Engineer: The target is the MTTase N-terminal domain of tRNA-2-methylthio-N(6)-dimethylallyladenosine synthase from Chlorobium luteolum.

Target sequence: RRFYIQTFGCQMNEADSGIIARVLLDAGFRRADTEQDADVVLLNTCAVRENAVEKIAHLLEHLKGAKKRRKTLQVGVLGCVPQHQREEMFSRFPAIDFIAGPDSYRRLPSLIDDAAS

Starting nanobody, numbered sequentially along the chain: QWQLVESGGGLVQAGGSLRLSCTASGFTVSTAFMGWYRQTAGNEREWVALINSGGSTLYADSVKGRFTISRDNAKNTVYLQMNSLKPEDTAVYYCTARRLRYGTPFGRNYWGQGTPVTVSS

A model of the two together, with the target as the first chain:
């Protein structure tokens, strides 16, 4: 399976994207060159405040359309998102299959496999 | 295995009330992330309400104060009480469920077949 990471904003998110990619590569995933070539699209956000959703909203709407054409496509949102915001994000953006914070990045391969079920 | 069956839709005059039911099978509603969406012709499904495993609720701004989501664990059923109905509430209403992992919604939505609601002026 191939993954694509879209990183938003800050230097710390670029470092996190490197860690995320390493975890996935070690688990046998491969990089996709574009979002359209991926089986798993990961949106790595900088902020965990109310505005994190607005930074990625347009891409989530695009991915909702893409999931209609690509039934196995999975979409994850990465970053420190508080629990109450997670529930709102899942409700507002049905394209999201999972949300994961830094404490869960090592478990991303199992999260992706589980979400595919 | 996971199945959701909505009921309770119908025709009602503006200002009226309806209660929708969503009965689940294959899982227990108290262990899932349950919600309601609605869809008007030519538009995408719009989120309406959610109830989490702990019983906390959240509503879309367009229905806040008029709609109430609730849960009856003994009947394995989630309800949507719709009061002060307006013509713009006319839609097919869908019950949804998501699995939880580590207390967080996870994976795809499961959908019922929907129950139509028409609010006449």
């Amino acid at each position: 399976r191939r993954f694509y990471i879209q990183t938003f904003g800050c230097q710390m998110n670029e470092a996190d994207s490197g860690i995320i990619a390493r975890v996935l590569l070690d688990a046998g995933f491969r990089r996709a060159d574009t979002e359209q070539d991926a089986d798993v699209v990961l949106l790595n956000t900088c902020a965990v405040r109310e505005n994190a959703v607005e930074k990625i909203a347009h891409l989530l709407e695009h991915l909702k359309g893409a999931k209609k054409r690509r039934k196995t496509l999975q979409v994850g949102v990465l970053g420190c998102v508080p629990q109450h915001q997670r529930e709102e994000m899942f409700s507002r953006f049905p394209a999201i299959d999972f949300i994961a914070g830094p404490d869960s990045y090592r478990r991303l391969p199992s999260l992706i496999d589980d979400a595919a079920s | 295995q996971w199945q959701l069956v909505e009921s309770g839709g119908g025709l009602v005059q503006a200002g009226g009330s309806l209660r929708l039911s969503c009965t689940a099978s294959g899982f227990t509603v108290s262990t899932a992330f349950m919600g309601w969406y609605r869809q008007t012709a030519g538009n995408e499904r719009e989120w309406v309400a959610l109830i989490n495993s702990g019983g906390s609720t959240l509503y879309a701004d367009s229905v806040k104060g008029r709609f109430t989501i609730s849960r009856d664990n003994a009947k394995n059923t989630v309800y949507l009480q719709m009061n002060s109905l307006k013509p713009e509430d006319t839609a097919v209403y869908y019950c949804t469920a998501r699995r939880l992992r580590y207390g967080t919604p996870f994976g795809r939505n499961y959908w019922g077949q929907g129950t139509p609601v028409t609010v006449s002026s």

Analyst: The structures are predictions, and every binding outcome is inferred from them rather than measured.

Engineer: What does F106R in the binder's CDR3 do?

Analyst: Predicted affinity falls sharply. F106 rests against target F98, L111, D114 and A115, whereas the arginine variant has no reliable pose. This largely nonpolar patch probably resists burying a charge. The starting design remains the template, our running best.

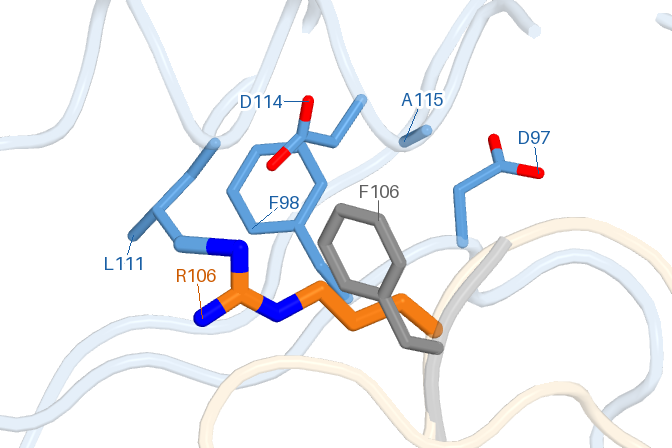
F106R, with the old side chain gray, the new one orange, and target F98, L111, D114 and A115 blue. Only one of the repeated predictions is pictured each time, with dashes for its possible hydrogen bonds; a bond that most other predictions lack is treated as absent in the text.

Engineer: And T104I, in the same loop?

Analyst: It ranks far lower. T104 only grazes target Q83, R86 and F90, yet with isoleucine the binder cannot be placed confidently. Such light contacts don't explain the loss.

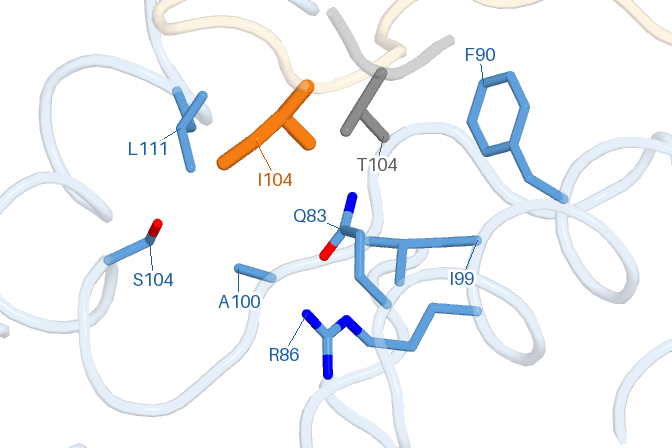
T104I beside target Q83, R86 and F90.

Engineer: What about R99W/G107A, both in CDR3?

Analyst: That is expected to be a much weaker binder. R99 hydrogen-bonds to the backbone of target D114, and G107 pairs backbone to backbone with target D97. The variant's pose is uncertain, and either substitution could be responsible.

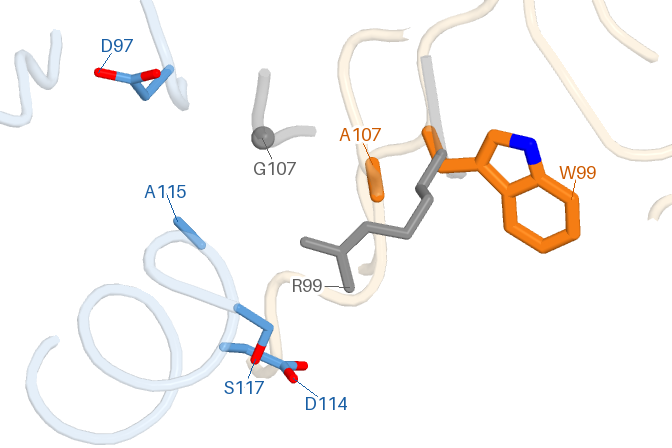
R99W/G107A overlaid on the template's pose, with target D97, D114, A115 and S117.

Engineer: How does R98S/R108Y fare?

Analyst: It is a far poorer predicted binder, without a dependable pose. In CDR3, R98 lies against target F90 and hydrogen-bonds to the backbone of target P94 and I96, while R108 only brushes the target. Serine is probably too short to keep those bonds, though this trial doesn't separate the substitutions.

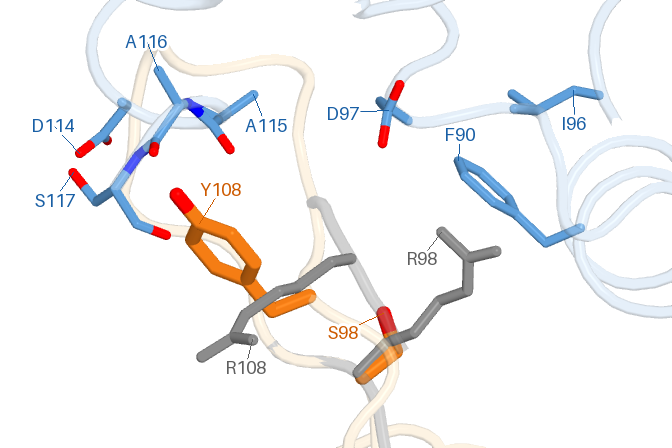
R98S/R108Y overlaid on the template's pose, near target F90, I96, D97 and S117.

Engineer: And N52H/G107K?

Analyst: The pair ranks lower. N52 in CDR2 touches and hydrogen-bonds to target E87, and G107 bonds to the backbone of target D97. Larger side chains could disturb either site, but there is no trustworthy pose to show which.

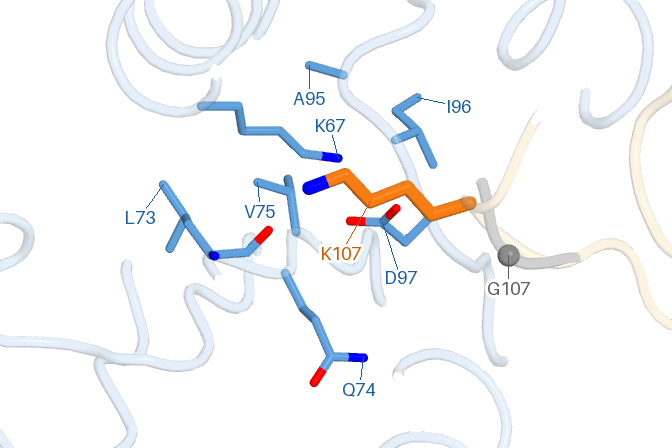
G107K overlaid on the template's pose, near target A95, I96 and D97.

Engineer: What happens with F33Y in CDR1?

Analyst: Predicted affinity falls steeply. F33 sits against target E87, and the tyrosine variant has no clear placement. The added hydroxyl may lack room or a bonding partner.

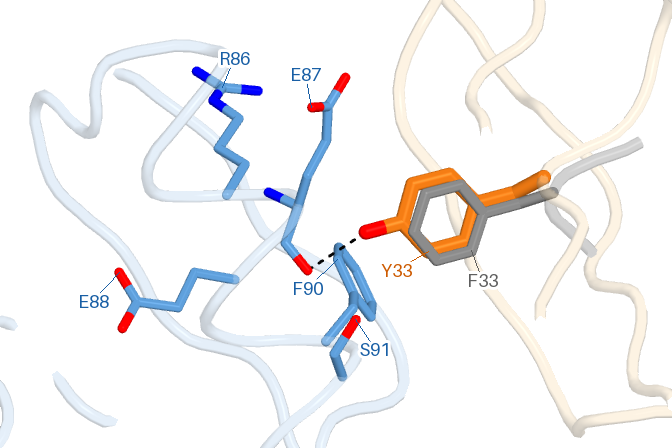
F33Y with target E87, F90 and S91.

Engineer: What about P105M in CDR3?

Analyst: It ranks much lower. P105 contacts target F90, while methionine leaves the binding mode unresolved. Proline's ring restricts the backbone, which may hold the loop in a shape that fits.

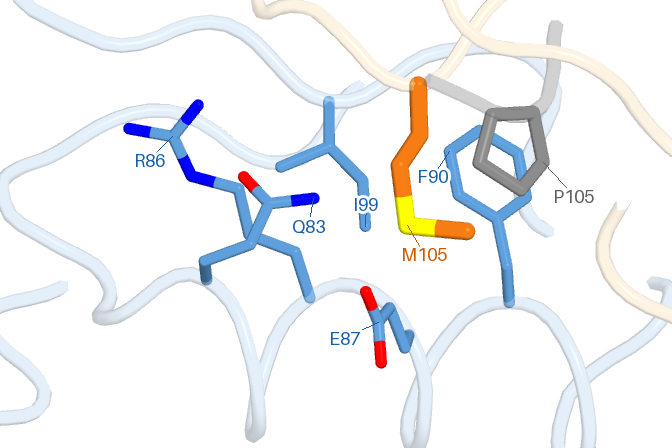
P105M beside target R86, E87 and F90.

Engineer: And L58R in CDR2?

Analyst: Predicted affinity rises. Leucine leans on target E88, whereas arginine forms a salt bridge with target E87, which binder P105 now touches too. A positive charge seems to suit this acidic stretch of helix. L58R joins the template.

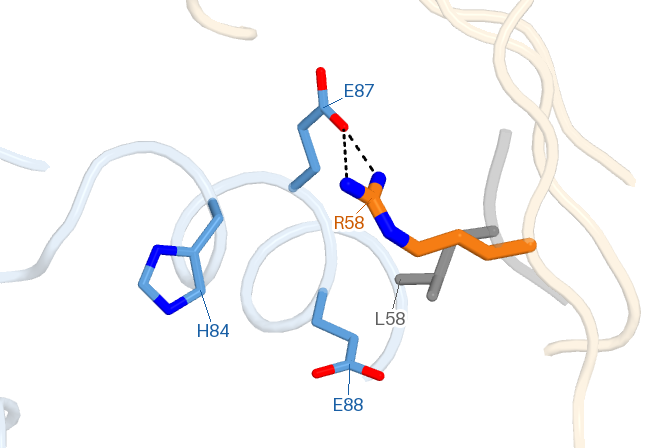
L58R with target H84, E87 and E88.

Engineer: What does Y102G in CDR3 do?

Analyst: It gives a better predicted binder. Neither residue touches the target consistently, so contacts don't explain the gain, though glycine might let the loop turn more easily. The template now carries L58R/Y102G.

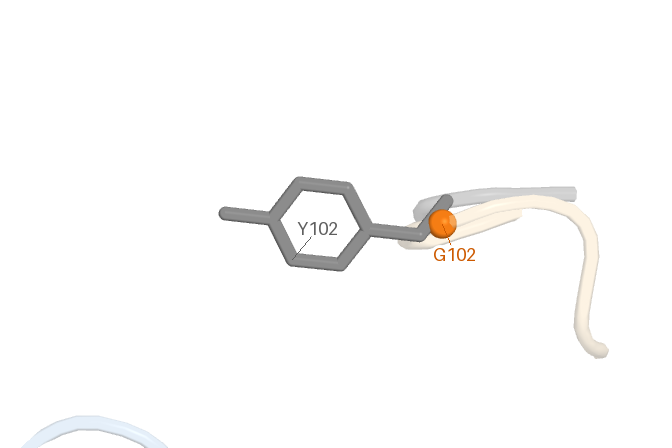
Y102G, with no target residue near enough to draw.

Engineer: How about P105L?

Analyst: This variant ranks far lower. Leucine keeps proline's contacts with target E87 and F90, and adds target R86 and a backbone hydrogen bond with target I99. However, the pose shifts. Binder G103 and T104 gain contacts, but N52 loses its hydrogen bond to target E87, R98 its bond to target P94, and R101 its packing against target L111. The local gains apparently don't repay those losses.

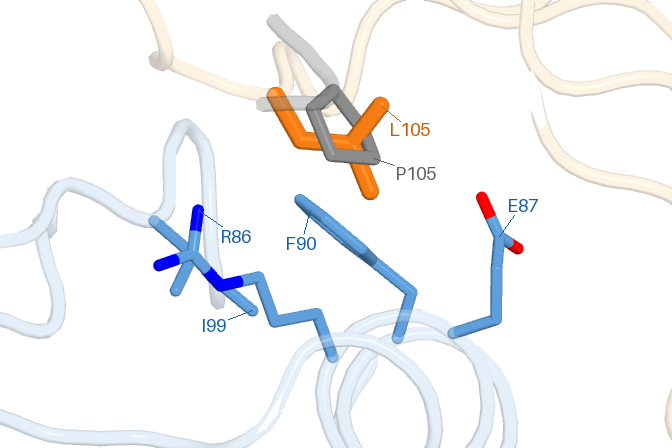
P105L, with the old binder overlaid on the new pose, near target R86, E87, F90 and I99.

Engineer: And G107R alone?

Analyst: It is expected to be a much weaker binder. Glycine's backbone bond with target D97 gives way to an uncertain pose. That close approach may leave no room for a side chain, consistent with the paired trials containing alanine and lysine.

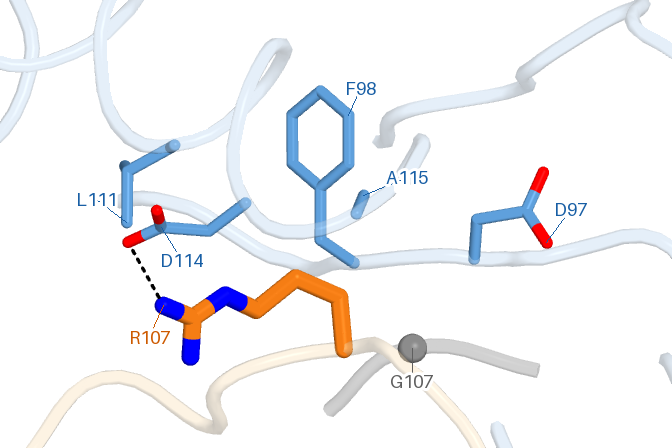
G107R beside target D97, F98 and A115.

Engineer: What about P105W?

Analyst: Predicted affinity falls a long way. Proline fits against target E87 and F90, but tryptophan yields no convincing complex. As with methionine and leucine, added bulk or lost rigidity could be the cause.

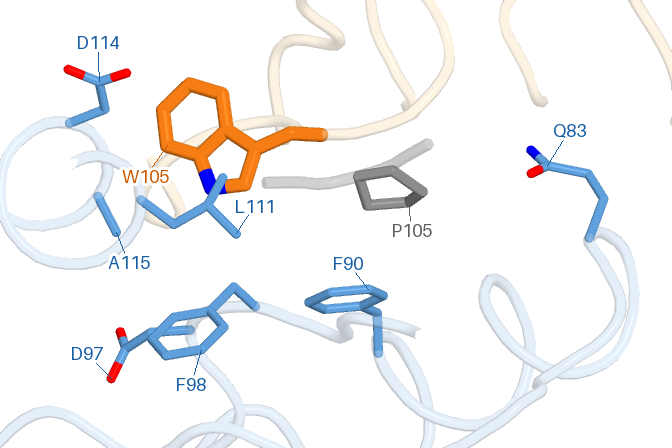
P105W overlaid on the template's pose, near target Q83, F90 and F98.

Engineer: How does F33N do?

Analyst: It is a much poorer predicted binder. The ring that meets target E87 is gone, and the pose becomes unreliable. Taken with tyrosine, this suggests the site prefers phenylalanine's size and lack of polar groups.

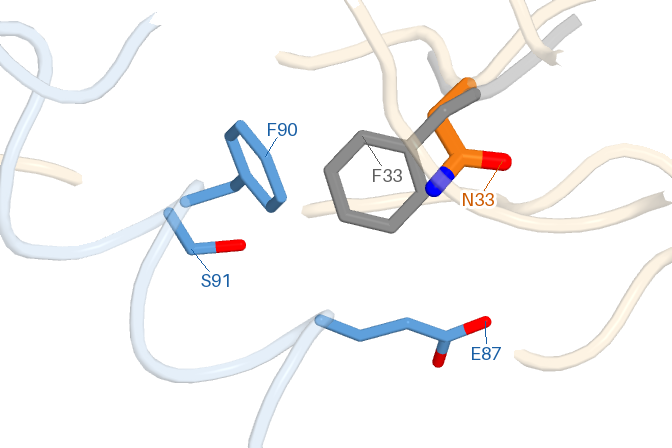
F33N with target E87, F90 and S91.

Engineer: And R58Y?

Analyst: That ranks far lower. In the current template's model, R58 makes its packing contact and salt bridge with target E88, while the tyrosine variant cannot be placed reliably. Lost charge probably contributes, but neutral leucine did support a pose, so the ring may also fit badly.

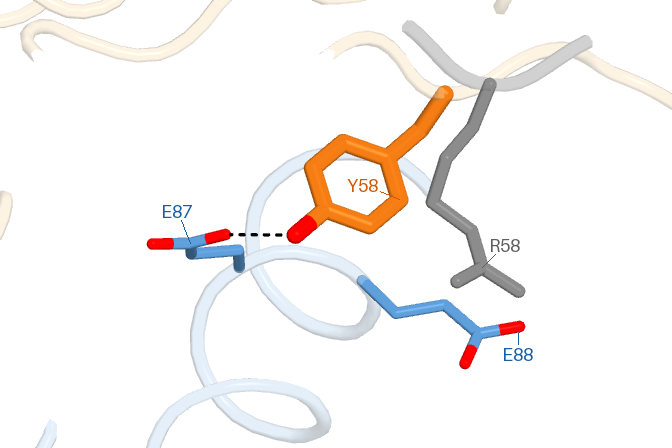
R58Y beside target E87 and E88.

Engineer: What happens with T104I/F106I?

Analyst: This is expected to be a stronger binder, and it becomes the template. I104 now presses against target R86, while I106 keeps target L111, D114 and A115 but gives up F98. Binder Y37 gains packing with target P94, L50 with target E87, and R98 adds a bond to the backbone of target F90. Binder G103 loses its bond to target Q83, and P105 its contact with target E87.

T104I alone ranks far lower in the starting design, so its effect seems to depend on context. The smaller residue at 106 may let the loop resettle, but L58R/Y102G is also present, and neither isoleucine can take sole credit.

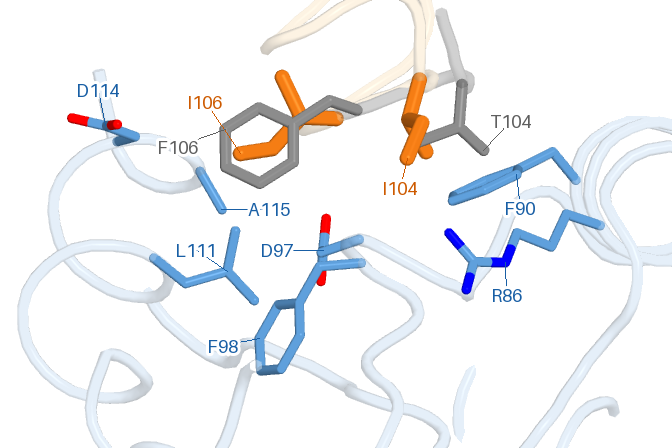
T104I/F106I with target R86, F98, L111, D114 and A115.

Engineer: What about R98Q?

Analyst: Predicted affinity falls heavily. R98 lies against target F90 and bonds to the target backbone at F90, P94 and I96, whereas glutamine gives no settled pose. Like serine, it probably lacks the reach and hydrogen-bond donors to span those carbonyls.

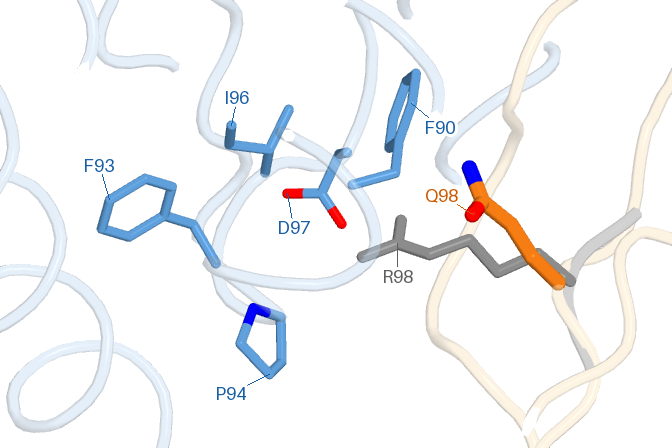
R98Q overlaid on the template's pose, with target F90, P94 and I96.

Engineer: And I104Y?

Analyst: It ranks lower, so isoleucine stays. Tyrosine keeps the contact with target R86 and adds target Q83, so the contacts alone don't account for the drop.

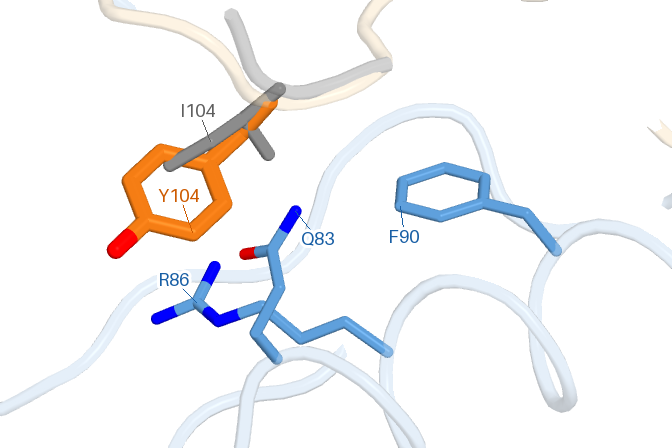
I104Y beside target Q83, R86 and F90.

Engineer: Which design is best overall?

Analyst: The one carrying L58R/Y102G/T104I/F106I. It ranks far higher than the start, and its interface is predicted with confidence.

Final sequence: QWQLVESGGGLVQAGGSLRLSCTASGFTVSTAFMGWYRQTAGNEREWVALINSGGSTRYADSVKGRFTISRDNAKNTVYLQMNSLKPEDTAVYYCTARRLRGGIPIGRNYWGQGTPVTVSS

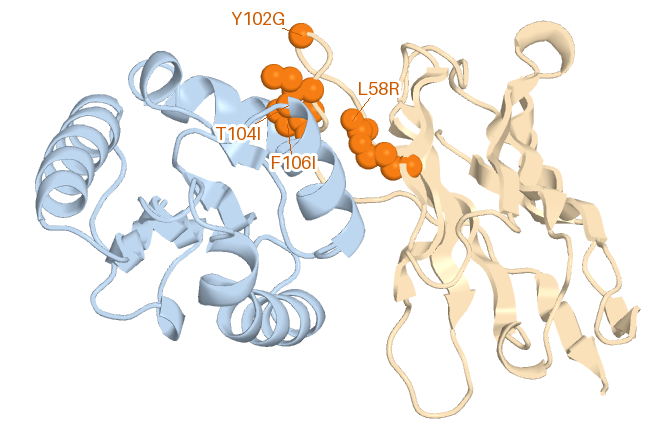
The final complex, with the target pale blue, the binder pale orange, and side chains that differ from the start as orange spheres.

Engineer: What does this target want from a binder?

Analyst: The predictions favor a CDR3 that bonds to the target's backbone, with arginine at 98 reaching target F90, P94 and I96, and glycine at 107 pairing with target D97. They favor nonpolar packing between those anchors: proline at 105 on target F90, and isoleucines together at 104 and 106, against target R86 and the patch around target L111. Glycine is preferred to tyrosine at binder position 102.

Around target E87 and E88, the favored binder residues are phenylalanine at 33 and a positively charged arginine at 58, with N52 supplying a hydrogen bond. Binder R99 and R101 engage target D114, and framework Y37, E44 and W47 also make contact, though no trial isolates these or N52.

The predictions argue against a charge at binder position 106, a side chain at 107, a shorter residue at 98, bulky replacements at 105, polar groups at 33, and tyrosine at 58 or 104. They also disfavor extra local contacts that cost hydrogen bonds and packing elsewhere.